# Substitutions in a minibinder against a Sporosarcina DUF2187 protein

The target was a DUF2187 domain-containing protein from Sporosarcina.

Target sequence: MKELIRLAFPRKDRPISDFVASRYVDEVISFNRNQHEVSGTIHKILENSVIVKISEADAEQIGAASNMTVVAHKNYTVE

Starting binder sequence: LSKKALKFMIEVIEDIIDAADGLSKEQLRELKRLKRELERALKTGELPEKALKFFLEIIQGKKFNFEEIGKDELEYYLERFREFQ

Folding the sequences together gives this model.
């Protein structure tokens, strides 16, 4: 029986992982923006990012246009 | 074009630069130039017509194909931009 070594195909996709699959709406997450650590809640989960609801005070502090901001999956953490 | 819309446009460009790993040197240079033009417009109050057109082409998916910026992200950006005008 011949054994074939399968070559791993490098993928340039975002790391879609168990981490991303475990995210849920209203989950608390943390990220750094403009030298501030900000916490917020997931409003919507997109393919490559989350839309995060933050306080108006935090939005002003980080210079966001509104209390909704987009954070790539690689750029936030959960508890 | 409101200041809120300009701030949002700058925010979107920063998000793209931070998220898209596959940018060419030329693409990165173009995005940074666009960001600078929008930042200037924010300070001066002048209408950045060329920069606005280029930004809209990006978020409509007519420029740059980013694997890290999907259709859902682009649709969200466009919707929010229209709200902030």
């Amino acid at each position: 029986m011949k054994e074939l070594i399968r070559l791993a195909f490098p993928r340039k996709d975002r790391p879609i992982s168990d981490f991303v699959a475990s995210r849920y709406v209203d989950e608390v997450i943390s990220f750094n923006r403009n030298q501030h650590e900000v916490s917020g809640t997931i409003h919507k989960i997109l393919e490559n990012s989350v839309i995060v609801k933050i306080s108006e005070a935090d939005a002003e502090q980080i210079g966001a246009a509104s209390n909704m901001t987009v954070v790539a999956h690689k750029n936030y953490t959960v508890e | 074009l409101s200041k809120k819309a300009l701030k949002f446009m700058i925010e979107v460009i920063e998000d793209i630069i931070d998220a898209a790993d596959g940018l060419s040197k030329e693409q990165l240079r173009e995005l940074k130039r666009l960001k600078r033009e929008l930042e200037r417009a924010l300070k001066t109050g002048e209408l950045p017509e060329k920069a606005l057109k280029f930004f809209l082409e990006i978020i409509q998916g007519k420029k740059f194909n980013f694997e890290e910026i999907g259709k859902d992200e682009l649709e969200y950006y466009l919707e929010r931009f229209r709200e902030f005008q």

All structures and binding effects described here came from computed models of the complex, not from measurement.

## Asp72Ser

Asp72Ser, in helix 4 of the binder, came out behind the starting design in the prediction. Both aspartate and serine lay against target Leu46, so removing the charge and shortening the side chain left that contact in place. The contacts did not explain the decline, and the starting design remained the parent sequence.

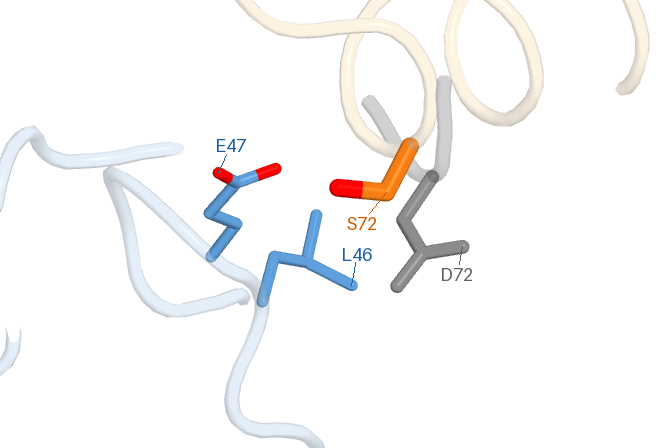
Asp72Ser near target Leu46 and Glu47, with the old side chain in gray, the new one in orange and target residues in blue. The close-ups each come from a single predicted structure, whose polar contacts are dashed; the text counts only contacts that most of the models share.

## Glu73Gly

Predicted binding was far weaker with Glu73Gly, also in helix 4. The glutamate had rested against target Leu46 and Asn48 and made hydrogen bonds to the backbone and side chains of target Asn48 and Ser49. With glycine, the binder could not be placed reliably on the target. Losing a polar side chain probably removed an anchor, and glycine may also have loosened the helix.

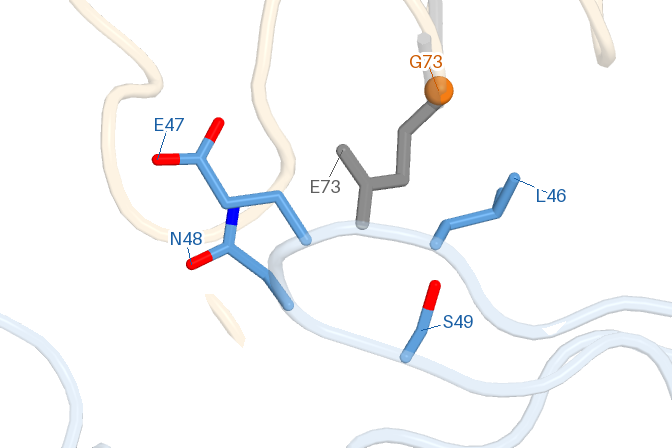
Glu73Gly overlaid on the earlier design's pose, beside target Leu46, Glu47, Asn48 and Ser49.

## Gly70Ile

The loop substitution Gly70Ile was computed to be highly unfavorable. Binder Gly70, just before helix 4, had only grazed target Asn48, yet the isoleucine design had no dependable binding orientation. Glycine fits tight spaces and adopts backbone angles that a branched residue cannot, so crowding or a distorted loop was a plausible cause.

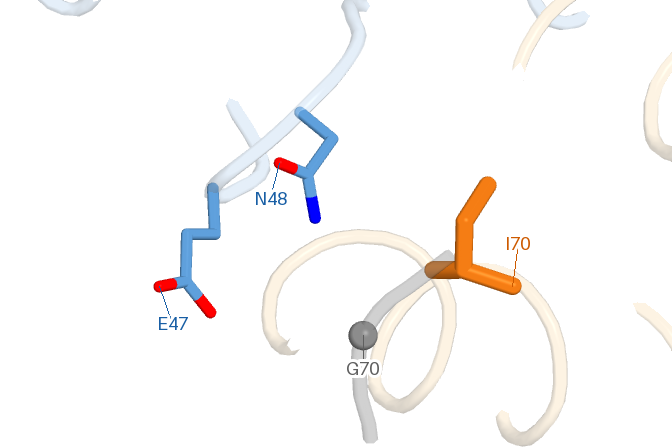
Gly70Ile superimposed on the earlier design's pose, with target Glu47 and Asn48.

## Glu73Asn

Glu73Asn was expected to enhance affinity, and this design became the parent sequence. The shorter, neutral side chain still sat against target Leu46 and Asn48, and it kept hydrogen bonds to the Asn48 backbone and the Ser49 side chain. It gave up those to the Asn48 side chain and Ser49 backbone, while gaining a bond to the backbone of target Glu47.

The binder also shifted on the target. In helix 1, Asp15 gained hydrogen bonds to target Ser49 and the backbone of target Ala72, and binder Asp18 bonded to target Asn75. Binder Lys4 and Phe8 lost their packing against target Ala65, and the salt bridge between binder Asp21 and target Lys74 disappeared. An amide can both donate and accept hydrogen bonds, which may have suited the backbone of this target loop, although the benefit could also have come from the repositioned helix 1.

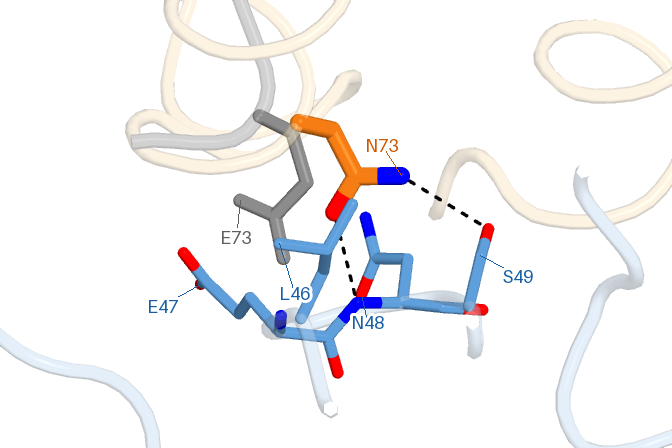
Glu73Asn with the old binder laid onto the new pose, next to target Leu46, Glu47, Asn48 and Ser49.

## Phe54Glu

The predicted effect of Phe54Glu, in helix 3, was negative. Neither residue made a lasting contact with the target, but binder Asn73 lost its hydrogen bond to the backbone of target Glu47. Replacing an aromatic ring with a charge may have disturbed the binder's own packing and affected the interface indirectly.

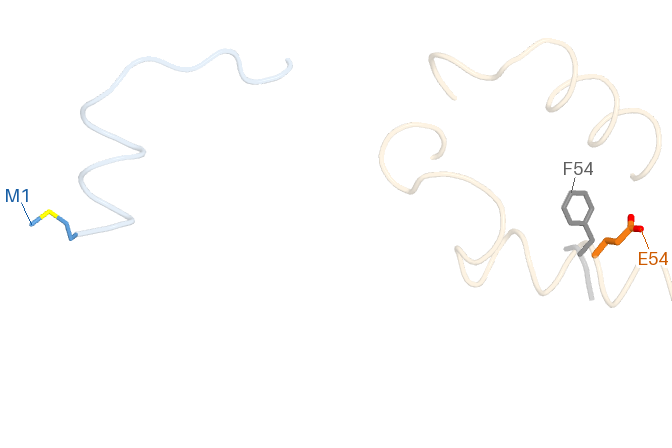
Phe54Glu in the binder, shown with target Met1.

## Phe84Glu

Phe84Glu, near the end of helix 4, weakened predicted binding. In the parent sequence the ring leaned on target Ala65, whereas glutamate found no stable partner. Binder Lys4 regained its packing against that alanine, but binder Asn73 lost its bond to the target Glu47 backbone. A small nonpolar surface probably suited the ring better than a carboxylate, which is costly to remove from water.

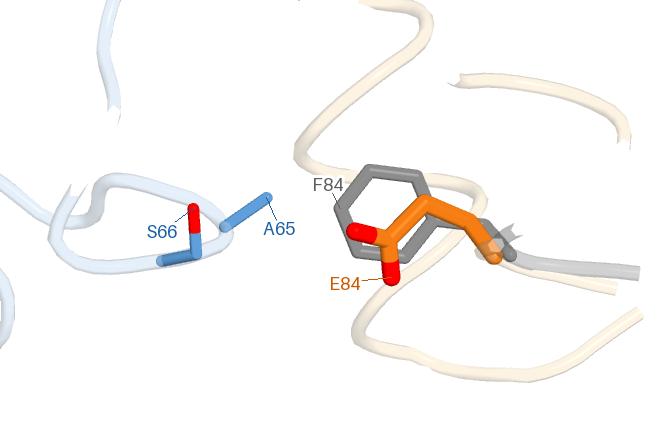
Phe84Glu beside target Ala65 and Ser66.

## Asp18Asn

With Asp18Asn in helix 1, the design fell behind the parent sequence in the prediction. The residue's backbone still bonded to target Lys74, but its side chain no longer bonded to target Asn75. Elsewhere, the hydrogen bond from binder Asn73 to the target Glu47 backbone was lost again. This design alone could not show which loss mattered.

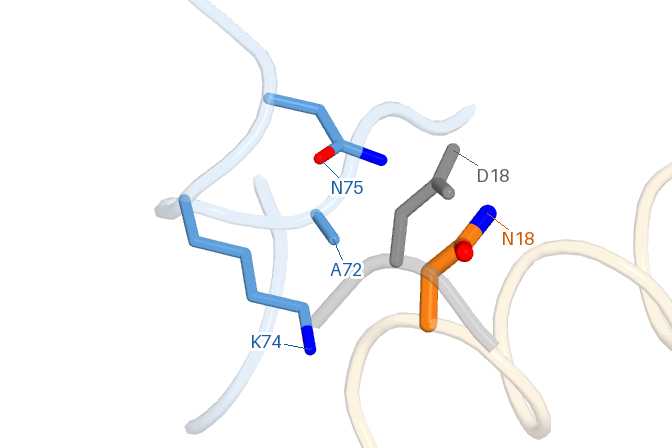
Asp18Asn with target Ala72, Lys74 and Asn75.

## Asp18Ala

Asp18Ala left predicted binding about the same and was not carried forward. Like asparagine, alanine kept the backbone hydrogen bond to target Lys74 and gave up the bond to target Asn75. That side-chain bond and the negative charge therefore appeared dispensable. The asparagine result may instead have reflected the disturbance at binder Asn73, which was not seen with alanine.

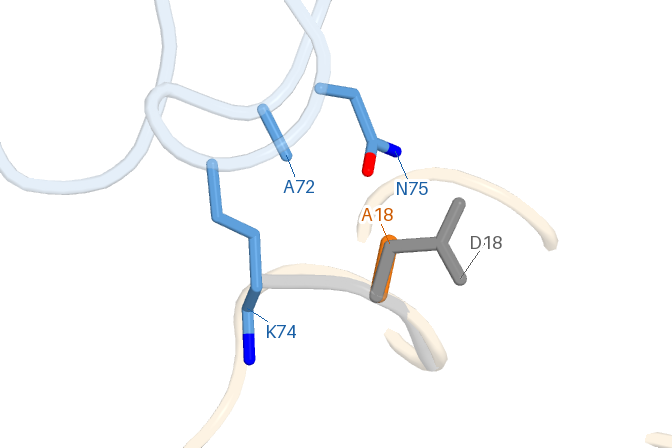
Asp18Ala near target Ala72, Lys74 and Asn75.

## Asp15Glu

Asp15Glu, in helix 1, was expected to reduce affinity. Aspartate had touched target Val70 while hydrogen bonding to target Ser49 and the backbone of target Ala72. Glutamate retained only the Val70 contact, and binder Ala19 also lost its packing against target Asn48. Since the charge was unchanged, the extra methylene probably carried the carboxylate out of position for its partners.

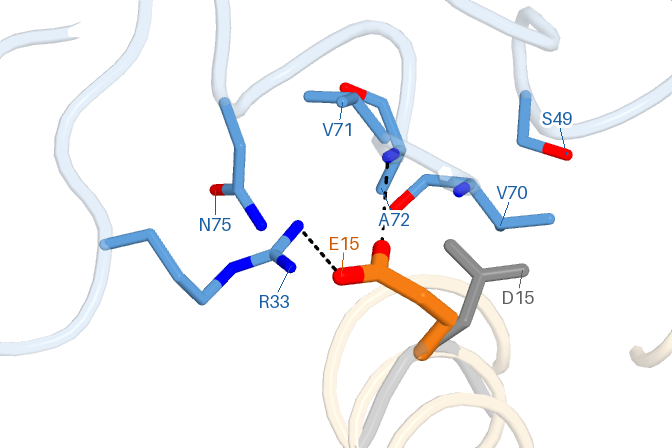
Asp15Glu among target Arg33, Ser49, Val70, Val71, Ala72 and Asn75.

## Asp72Ser alongside Asn73

Made in the parent sequence containing Asn73, Asp72Ser came out ahead in the prediction and was kept. In this pose, binder Asp72 lay against target Leu46 and Glu47 and bonded to the Glu47 backbone, which brought the acidic side chains close together. Serine preserved the Leu46 contact and the hydrogen bond without the charge.

Relief of repulsion was the likely benefit. The starting design had shown no such close approach of like charges, which may be why the same substitution helped only after the binder had shifted.

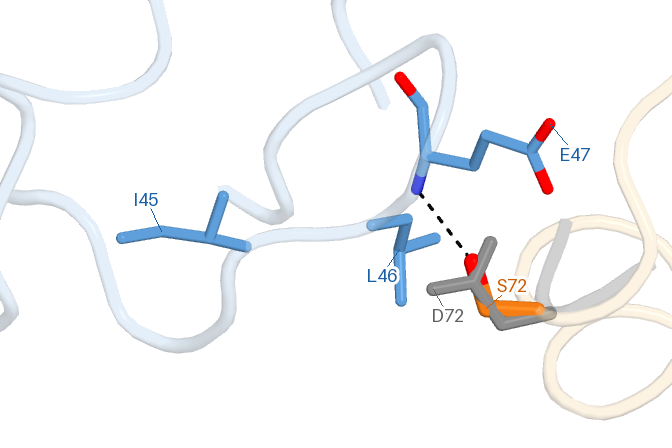
Asp72Ser next to target Ile45, Leu46 and Glu47.

## Glu68Gln

Predicted binding was stronger with Glu68Gln, which joined Asp72Ser/Glu73Asn in the parent sequence. The backbone of this loop residue had formed a hydrogen bond to target Asn48, whereas glutamine only brushed that residue. The contacts thus did not account for the gain. Less negative charge near the target loop bearing Glu47 was one possible contribution.

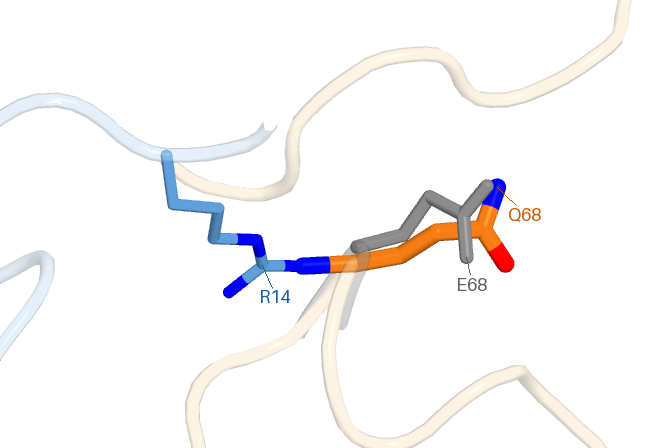
Glu68Gln shown with target Arg14.

## Lys4Arg

Lys4Arg, early in helix 1, made little difference to predicted binding. Lysine had been in marginal contact with target Ala65, and arginine formed a hydrogen bond to its backbone. Such a bond may only have repaid the cost of ordering and partly desolvating a long side chain. The parent sequence kept lysine.

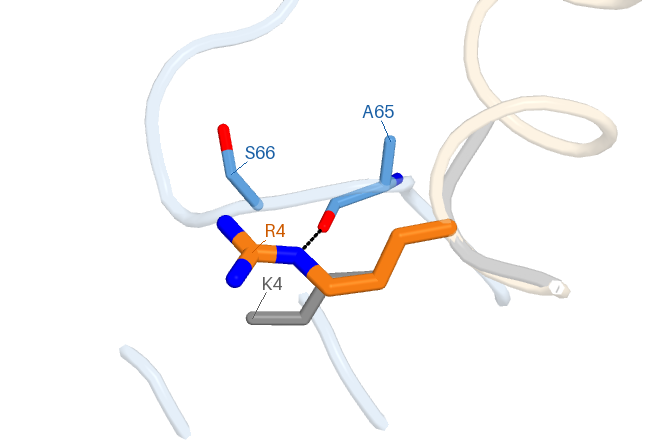
Lys4Arg beside target Ala65 and Ser66.

## Asp21Lys

The charge reversal Asp21Lys was computed to be roughly neutral and was not retained. The aspartate, in the loop after helix 1, no longer had a persistent partner in the parent sequence, and lysine only skimmed target Asn48. The position seemed too peripheral in this pose for its charge to matter much.

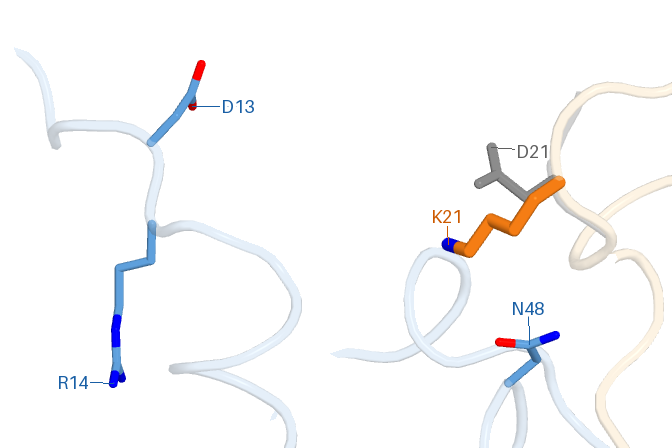
Asp21Lys with target Asp13, Arg14 and Asn48.

## Ala19Ser

Ala19Ser came out level with the parent sequence in the prediction, so alanine stayed. Either residue at this helix 1 position nestled against target Asn48 and Ala72. The added hydroxyl gained no hydrogen bond to the target, suggesting that the site accommodated a small side chain without rewarding polarity.

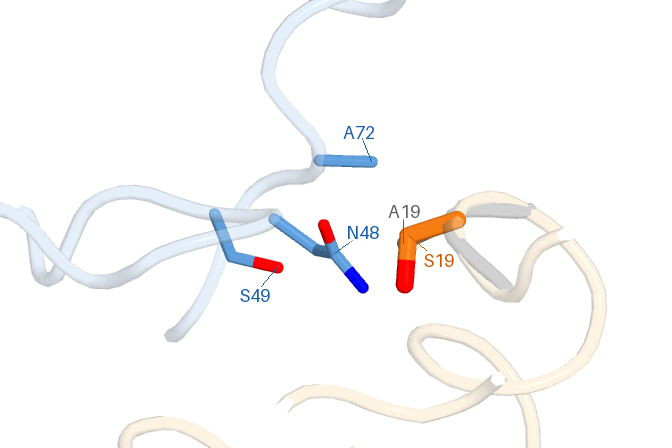
Ala19Ser near target Asn48, Ser49 and Ala72.

## Glu11Pro

Glu11Pro, in the middle of helix 1, had a large negative predicted effect. Glutamate had lain against target Ala64 and made hydrogen bonds to target Thr69 and the backbone of target Ala65. Proline made only glancing contact with target Arg33, Thr69 and Val70. Binder Ala19 came away from target Ala72 and binder Phe84 from target Ala65, although binder Lys4 settled against the latter.

Proline cannot supply those polar interactions, and it also lacks the backbone NH needed to continue a helix. Both effects probably contributed, but this design could not separate them.

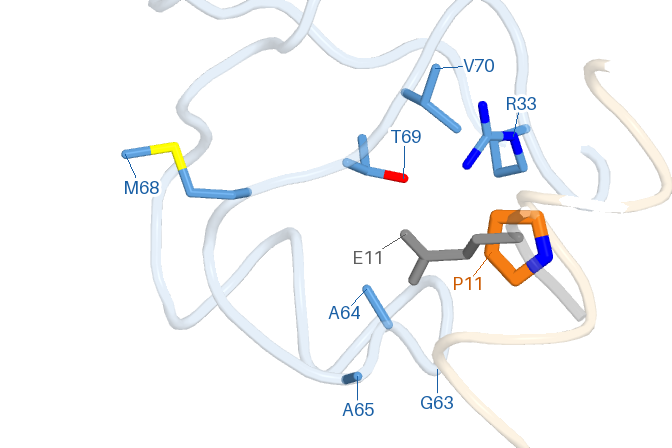
Glu11Pro among target residues including Arg33, Ala64, Ala65, Thr69 and Val70.

## Ile69Val

No appreciable change in affinity was expected from the loop substitution Ile69Val, and it was not adopted. Both residues bonded to target Asn48 through their own backbone. That was probably why trimming a carbon from the branched side chain had so little effect.

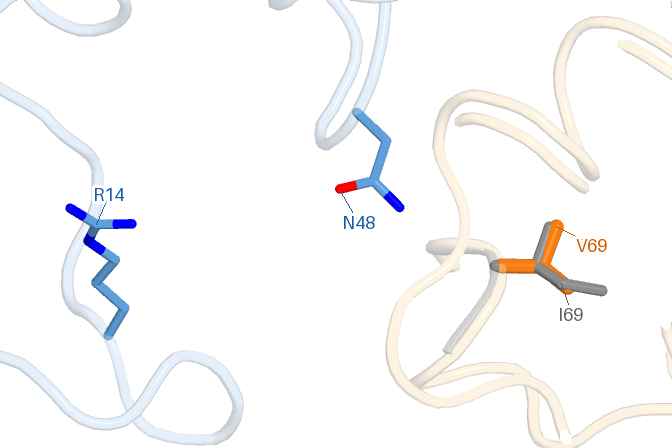
Ile69Val beside target Arg14 and Asn48.

## Asn65Thr

Predicted binding held steady with Asn65Thr. Neither asparagine nor threonine at this loop position engaged the target consistently, so the exchange of small polar residues had no evident interaction to alter. Asparagine remained in the parent sequence.

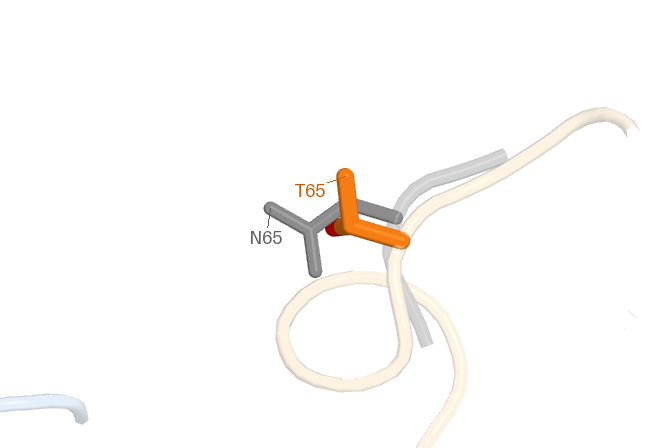
Asn65Thr, with no target residue close enough to be drawn.

## Tyr76Trp

Tyr76Trp, in helix 4, was computed to be neither favorable nor unfavorable and was left out. Tyrosine covered target Leu46 and Ile51, and the larger tryptophan reached target Val70 as well. This hydrophobic patch apparently accepted either aromatic residue, with no clear return on the extra contact.

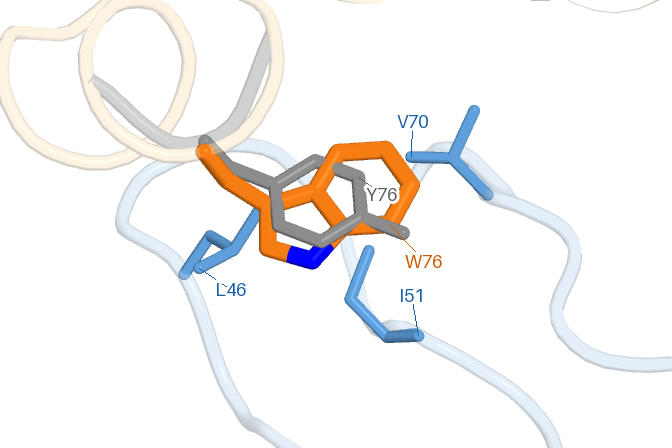
Tyr76Trp with target Leu46, Ile51 and Val70.

## Glu68Gln/Asp72Ser/Glu73Asn

The best design overall carried Glu68Gln/Asp72Ser/Glu73Asn. Its predicted binding was far stronger than that of the starting design, and its interface was modelled with confidence.

Final binder sequence: LSKKALKFMIEVIEDIIDAADGLSKEQLRELKRLKRELERALKTGELPEKALKFFLEIIQGKKFNFEQIGKSNLEYYLERFREFQ

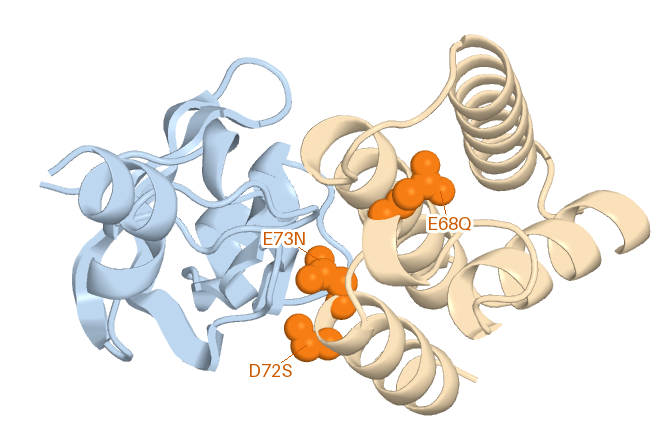
The whole final complex, with the target in pale blue, the binder in pale orange and the Glu68Gln/Asp72Ser/Glu73Asn side chains as orange spheres.

## What the predictions favored

Around the target segment from Leu46 to Ser49, the predictions favored neutral polar side chains: every retained substitution replaced an acidic residue with one. Binder Asn73 bonded to target Ser49 and the backbone of target Glu47 and Asn48. Binder Ser72, favored only once Asn73 was present, bonded to target Glu47 without repelling it. The backbones of binder Ile69 and Lys71 extended this network, and glycine was strongly preferred to isoleucine between them.

On helix 1, the models favored keeping Glu11 for its bonds to target Ala65 and Thr69, and the short Asp15 for target Ser49 and Ala72. Binder position 19 accepted alanine or serine, and position 18 aspartate or alanine, though asparagine fared worse there. On helix 4, either tyrosine or tryptophan at position 76 suited target Leu46 and Ile51, and Phe84 suited target Ala65. Binder Lys7 lay against target Ala64 and Ala65, and binder Arg80 bonded to target Ser66, but neither was varied.

The predictions argued against glycine at binder position 73, a bulky branched residue at 70, proline at 11, a longer acid at 15, glutamate in place of Phe54 or Phe84, and a negative charge held close to target Glu47.